The target is the ribonuclease P protein component from Bifidobacteriaceae.

Target sequence: MERLKNHREFVAVLKRRRRVSDADIVLHYVVRTPSTPTGAAPARRLGLAVSKSVGNAVVRNTVKRRFRVLAHRYEHELPADCDIVLRAKPGAAHASFQSLEAQIQALFRAVMRKSEQS

Starting binder sequence: SELLERVEDLLYMLMYPAQMNHGVDWDEAEPSENEPESVVAEKFFRVLERHGYGDRVREVKELFRRLYAGELSDEEIEELKEKLRELIREFSQ

This is the structural model for those sequences.
């Protein structure tokens, strides 16, 4: 799973105002319509938003690492060509890995369902 | 249109560091999919005011009101952009 490169790419995802949320995680997303690409392969790109309200640097880095692992593990459940931002709520600092796993998997499935309804 | 869109890009560029670096929690005031950008701006400034930044953002908030009323000259739009860039720098610390 690739990474969003800069602040502008984060803002582009947030401006689309498409989101799904669970107890400890908000997922913002942009799904690109499948088309015959003329030179660009479809890609899934990930941004992480873990604010100071979640905890100190050690806590934030732990949450970021868990999100990266889980996003990579379940990326196949997302549309093939999308940008997502996983934003931690403060409770993410205290959630079990199993809870975050269930939430991320459920959120990725919700994105896929919403992309099929458009 | 294009000038208006660029100002709104800067507004979103402000929202991110305000939350990340200063704990300005805008989750409960997040706009719905169909809300116009004027409502987005109003909601964001309301959240900033609740977090104690009302005096700091008062002038920018008034410029946004005048922007959406069609009352700003091109020079005043550039002034608004510079004030937003200044806020972005402050909140990025």
């Amino acid at each position: 799973m690739e990474r969003l490169k800069n602040h502008r790419e984060f803002v582009a995802v947030l401006k689309r105002r498409r989101r799904v949320s669970d107890a400890d995680i908000v997922l913002h997303y942009v799904v690109r319509t499948p088309s015959t690409p003329t030179g660009a392969a479809p890609a899934r790109r990930l941004g992480l938003a873990v604010s100071k309200s979640v905890g100190n640097a050690v806590v934030r880095n732990t949450v970021k690492r868990r999100f990266r692992v889980l996003a990579h593990r379940y990326e196949h459940e997302l549309p093939a060509d999308c940008d997502i931002v996983l934003r931690a709520k403060p409770g993410a600092a205290h959630a079990s890995f199993q809870s975050l796993e269930a939430q991320i998997q459920a959120l990725f499935r919700a994105v896929m369902r919403k992309s099929e309804q458009s | 249109s294009e000038l208006l869109e660029r100002v709104e890009d800067l507004l979103y560029m402000l929202m991110y560091p305000a939350q990340m670096n200063h704990g300005v929690d805008w989750d409960e005031a997040e706009p719905s999919e169909n809300e116009p950008e004027s409502v987005v701006a109003e909601k964001f400034f309301r959240v900033l005011e609740r977090h104690g930044y009302g005096d700091r953002v008062r002038e920018v908030k008034e410029l946004f009101r005048r922007l959406y009323a069609g009352e700003l000259s091109d020079e005043e739009i550039e002034e608004l952009k510079e004030k937003l860039r200044e806020l972005i720098r402050e909140f990025s610390q």

All structures and binding effects here are computed predictions, and experiments might show something different.

Given E33I and P36D, the model expects weaker binding than for the starting design. Binder E33 forms a salt bridge with target R18, and binder P36 grazes target R17. The candidate cannot be placed reliably, so its new contacts are unknown. Losing the charge pair or the proline's hold on the loop could be responsible. The starting design remains the current lead.

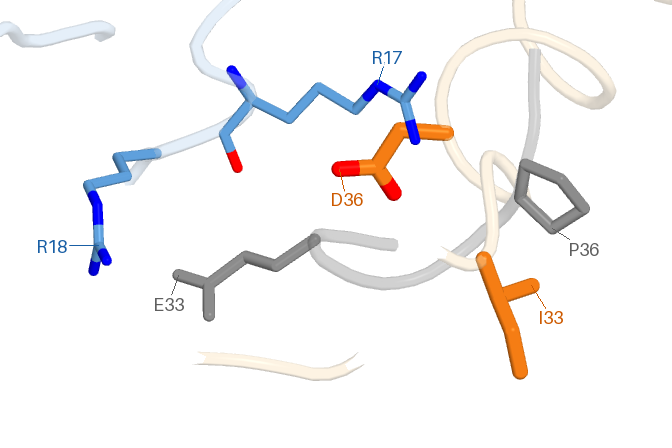
E33I and P36D laid onto the earlier pose near target R17 and R18, with old side chains gray, new ones orange and target residues blue. These views use one predicted model apiece and draw its polar contacts as dashes; some don't hold up in repeat predictions, and the text doesn't count them.

The candidate with N21E and V40S behaves in the model as a compromised binder. Binder N21 and V40 only brush target K52 and R17, respectively, and no dependable complex emerges after the change. Such light contacts do not explain the loss.

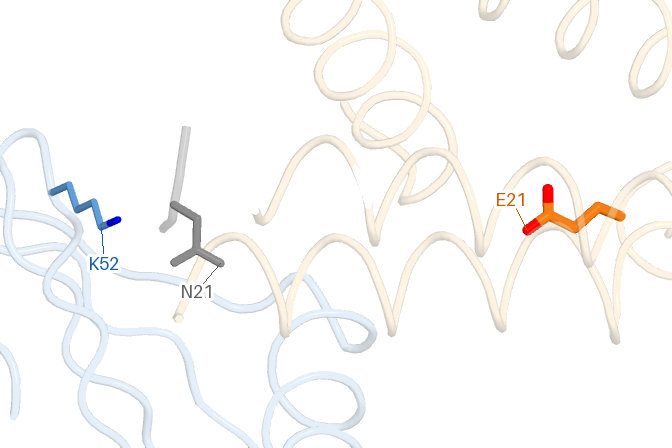
N21E laid onto the earlier pose beside target K52.

For Y16F and Q19Y, the computed result is tighter binding. Binder F16 keeps the ring's contacts with target H7 and F10 and adds L14, suggesting that this largely nonpolar patch suits a ring without a hydroxyl. Where binder Q19 hardly reaches target S51 and R87, Y19 rests against both and hydrogen bonds to the backbone of A88. Binder M13 also gains contact with target R8. Either substitution may supply the benefit, and both pass into the current lead.

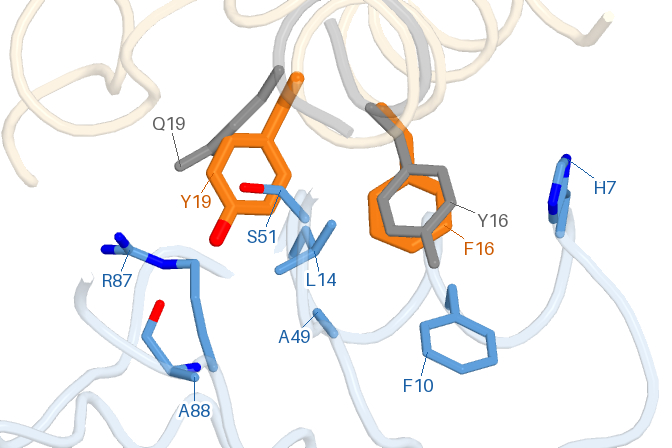
Y16F and Q19Y with target H7, F10, L14, S51, R87 and A88.

Given E8L, Y12K and E33Q, the model expects greatly diminished binding. In the current lead, E8 and E33 form salt bridges with target K15 and R18, while Y12 lies against target V11 and K15 and hydrogen bonds to R17. The candidate has no trustworthy pose. Removing two acids and adding a lysine plausibly makes a poor match for this positively charged surface.

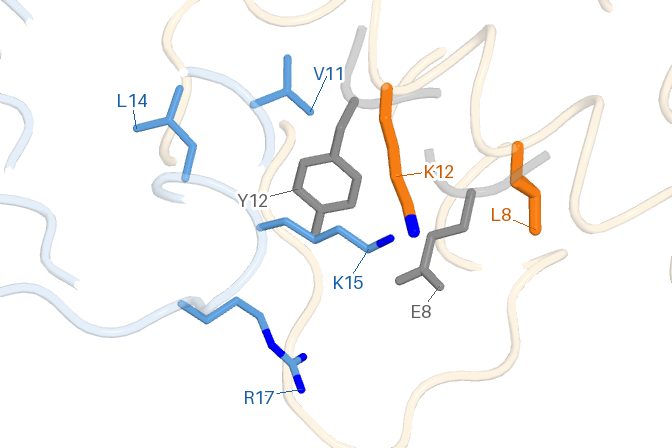
Y12K and E8L with target V11, L14, K15 and R17.

The candidate with E8L and Y12Q behaves as a weaker binder in the prediction. Binder L8 loses the salt bridge to target K15, and binder Q12 still touches K15 but gives up target V11 and R17. Small gains elsewhere, at target H7 and R19, apparently do not make up for the missing acid and aromatic ring. The current lead stands.

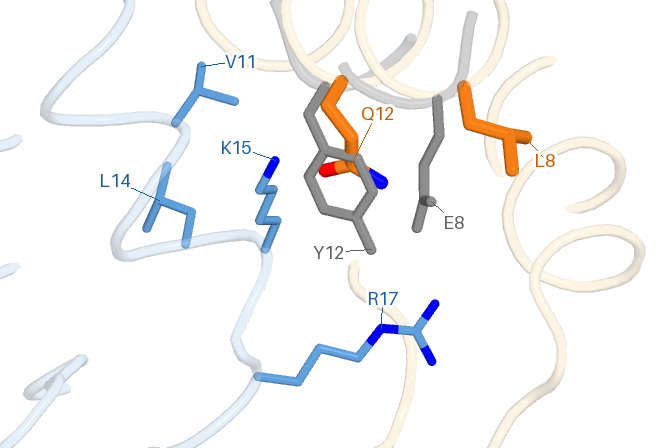
Y12Q and E8L with target V11, L14, K15 and R17.

For E5D and F16A, computed binding is much weaker. Binder E5 only skims target K15, whereas binder F16 sits against target H7, F10 and L14. A methyl group cannot fill the space of a phenyl ring, so F16A is the likelier cause, although the substitutions are not separated and the candidate's placement is uncertain.

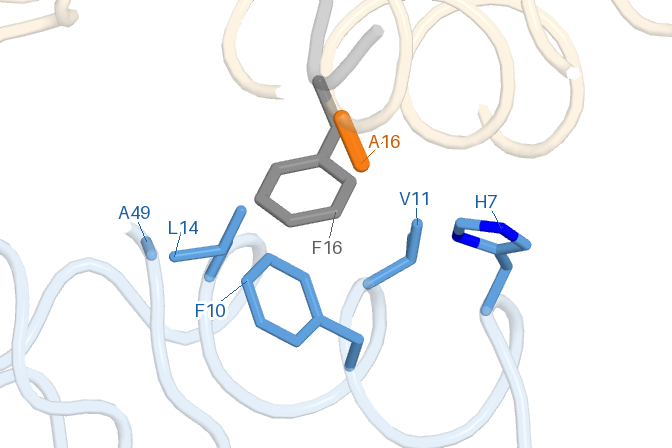
F16A with target H7, F10, V11, L14 and A49.

Given Y19R and E30Q, binding is expected to fall sharply. Binder Y19 fits against target S51 and R87, and binder E30 forms salt bridges with target R19 and R87. The model finds no convincing arrangement for the candidate. Putting a positive charge near target R87 while neutralizing one of its partners may replace attraction with repulsion.

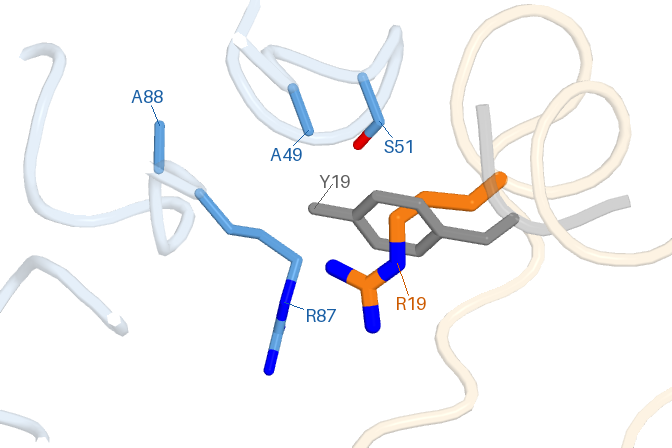
Y19R with target A49, S51, R87 and A88.

The candidate with W26Q, N34W and V40A is modelled as a severely compromised binder. Binder W26 reaches from the loop to target L14 and R87, while binder N34 and V40 make only glancing contact with target R17. Loss of the broad indole surface at position 26 is a reasonable explanation, but three substitutions and an unresolved pose leave the cause open.

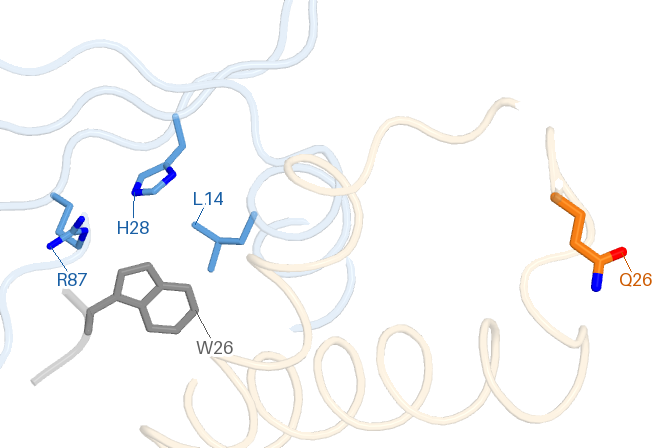
W26Q laid onto the earlier pose with target L14, H28 and R87.

For W26V and E33D, the calculation gives weaker binding. Binder D33 preserves the salt bridge to target R18, but the small binder V26 loses target L14 and scarcely reaches R87. Binder Y19 gains contacts, while F16 loses its own contact with target L14. The pattern suggests that tryptophan both covers the target and helps seat the neighboring binder helix.

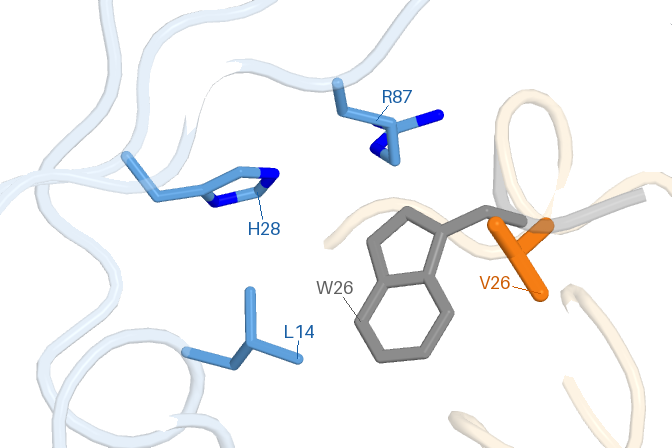
W26V with target L14, H28 and R87.

Given M13A, F16Q and E33D, the model expects far poorer binding. Binder M13 and F16 together cover H7, R8, F10, V11 and L14 on the target helix. No reliable pose remains. Since binder D33 can keep its salt bridge, as the previous candidate shows, shrinking one hydrophobic side chain and making the other polar probably does most of the damage.

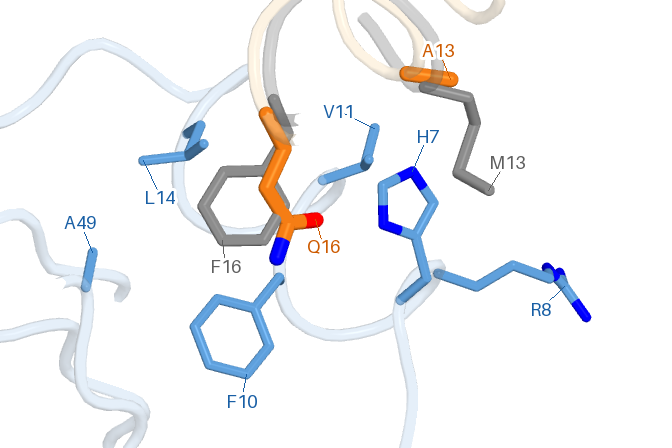
F16Q and M13A with target H7, R8, F10, V11 and L14.

The candidate with F16W and D27L behaves as a poorer binder in the model. Binder W16 retains target H7, F10 and L14 and also reaches A49. Binder L27 lies against target H28 and R87, but the salt bridges from D27 to target R19 and R87 are gone, and binder W26 and E30 both lose R87. Even with a new bridge from binder D25 to that arginine, the added nonpolar contact seems not to repay the disruption. The larger ring may also carry a cost.

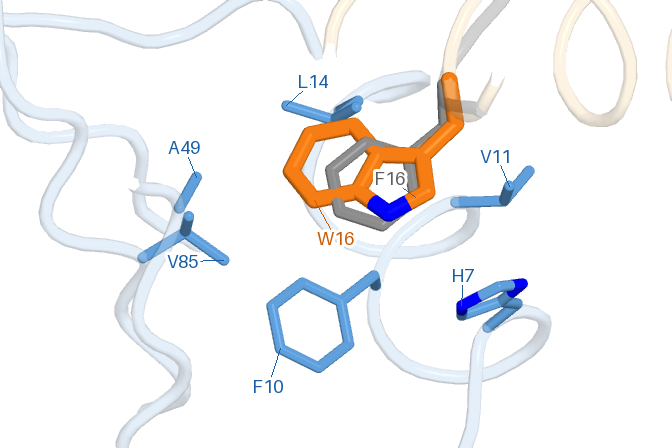
F16W with target H7, F10, L14, A49 and V85.

For E5T and E33Y, the computed outcome is stronger binding. Binder E5 has only a marginal contact with target K15, and T5 has no persistent partner. Binder Y33 exchanges the salt bridge to target R18 for a hydrogen bond and close packing against the same residue. Tyrosine can offer arginine both a flat surface and a polar group, which may explain the gain, though T5 could contribute. Both substitutions enter the current lead.

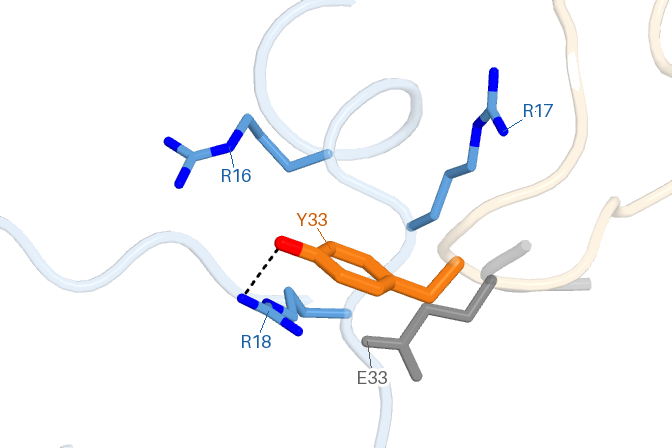
E33Y with target R16, R17 and R18.

Given Y19E and Y33M, the model expects a large loss of binding. These binder tyrosines lie against target S51 and R87 and against target R18, respectively, and without them the complex is poorly defined. Glutamate might seem a natural partner for R87, yet candidates with either charge at binder position 19 fare badly. This hints that the ring matters more than charge, although neither substitution is tested alone.

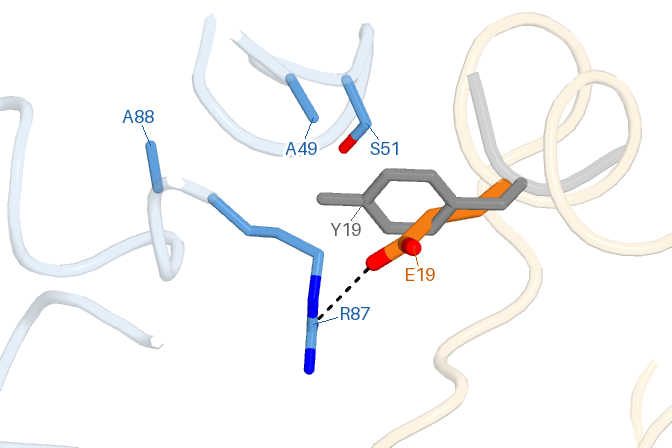
Y19E with target A49, S51, R87 and A88.

The candidate with F16Y and Y33E behaves as a much weaker binder in the prediction. Both substitutions restore starting residues. Binder Y16 again misses target L14, binder E33 returns to its salt bridge with target R18, and binder Y19 loses target R87. The result fits a preference for phenylalanine at position 16, but the loss cannot be divided between the two reversions.

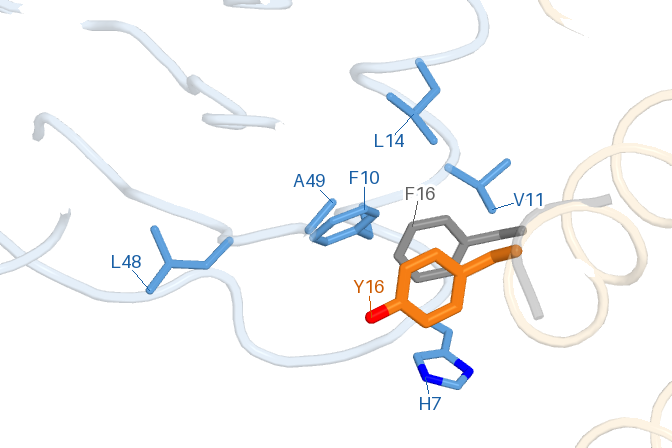
F16Y with target H7, F10, L14, L48 and A49.

For M20S and Y33D, computed binding drops steeply. Binder M20 stretches across target A49, V50 and S51, and its backbone hydrogen bonds to that of target K52. Binder S20 merely brushes S51 and K52, suggesting that the long side chain helps hold the backbones together. Binder D33 keeps only faint contact with target R17 and R18, so two parts of the interface loosen at once.

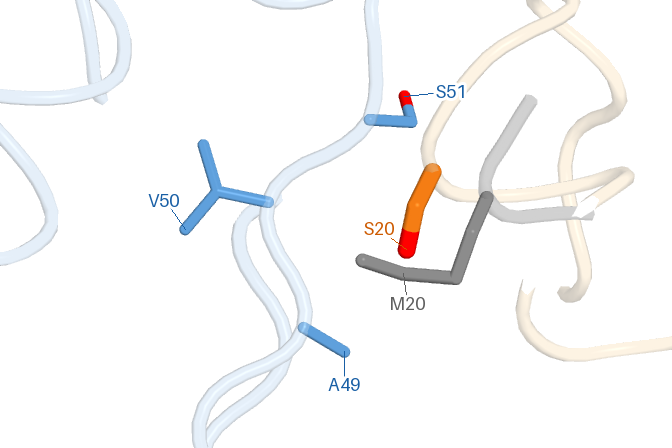
M20S with target A49, V50 and S51.

Given P17F, P31Y and Y33E, the model expects improved binding. Binder F17 reaches target H7, where proline has no lasting contact. Binder Y31 stays against target R17 and adds a hydrogen bond from its backbone to target R19. Binder E33 pairs with target R18 and now also engages R17 through packing and a backbone hydrogen bond. Elsewhere, binder Y19 gains hydrogen bonds to target A49 and S51, while binder E30 releases target R19.

Replacing proline frees a backbone amide and relaxes local geometry, which may help the helix and loop settle. Y33E also appears in a much poorer candidate, so its effect may depend on its neighbors or be outweighed by them. All three substitutions are carried into the current lead.

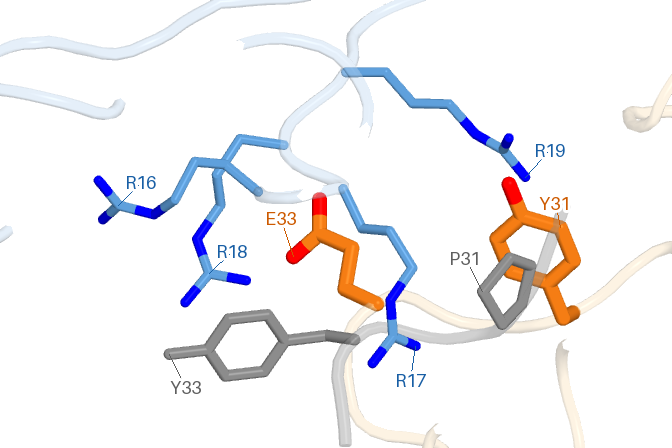
Y33E and P31Y with target R16, R17, R18 and R19.

The candidate with E33N and P36I is modelled as a compromised binder. The shorter, neutral binder N33 loses the salt bridge to target R18 and the backbone hydrogen bond to R17. Binder I36 lacks even the proline's light touch on R17, and binder W26 loses target R87. A looser grip on the arginines probably accounts for the decline.

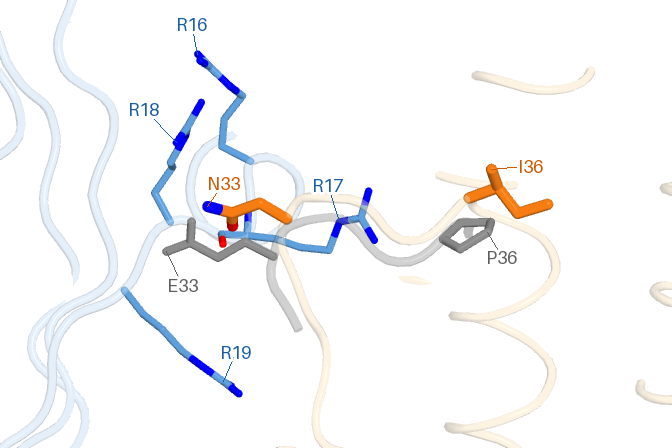
E33N and P36I with target R16, R17, R18 and R19.

For D9Y and N21E, computed binding is essentially unaltered. Binder Y9 trades a salt bridge with target K15 for contact with R8 and V11. Binder E21 forms a salt bridge with target K52, and binder E37 picks up K15. Gains and losses appear to balance, and neither substitution is kept.

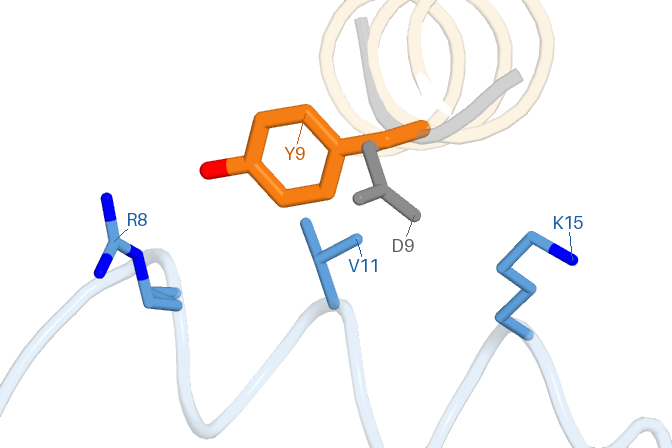
D9Y with target R8, V11 and K15.

The best design overall carries E5T, Y16F, P17F, Q19Y and P31Y, with position 33 back at glutamate. It is predicted to bind far better than the starting design, and the model is confident in its interface.

Final binder sequence: SELLTRVEDLLYMLMFFAYMNHGVDWDEAEYSENEPESVVAEKFFRVLERHGYGDRVREVKELFRRLYAGELSDEEIEELKEKLRELIREFSQ

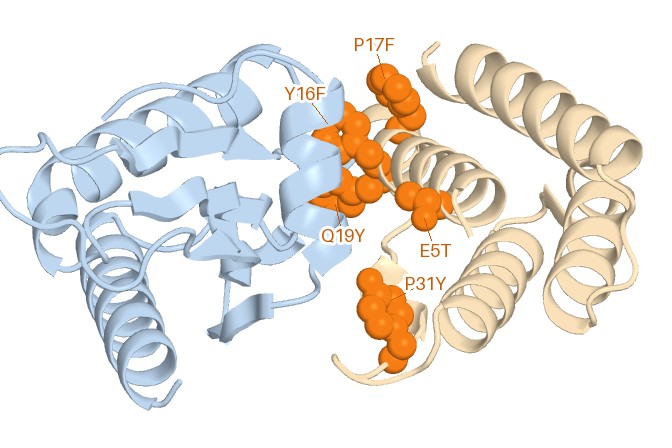
The final complex, with the target pale blue, the binder pale orange and side chains that differ from the start as orange spheres.

The predictions favor a binder whose first helix presents large nonpolar and aromatic side chains. Binder Y12, M13, F16 and F17 cover the target helix from H7 to K15, with phenylalanine the best supported choice at position 16. Binder Y19 supplies a ring and hydrogen bonds around target A49, S51, R87 and A88, while the long M20 side chain lies over target A49 and V50. From the binder loop, the broad ring of W26 spans target L14, H28 and R87.

Around this core, the predictions favor acids facing the target's basic residues: binder D9 with K15, D25 with R87, D27 with R19 and R87, and E37 with R17. The binder loop backbone at positions 31, 32, 33 and 35 offers hydrogen bonds to target R17 and R19, and position 33 can meet target R18 with either glutamate or tyrosine, depending on context.

Because the substitutions come in groups, preferences at single positions remain inferences. Taken together, the predictions argue against shrinking the binder's side chains at 13, 16, 20 and 26, replacing the rings at 12, 16 and 19 with charged or flexible polar groups, and removing acids that pair with the target unless the replacement engages the same partner well.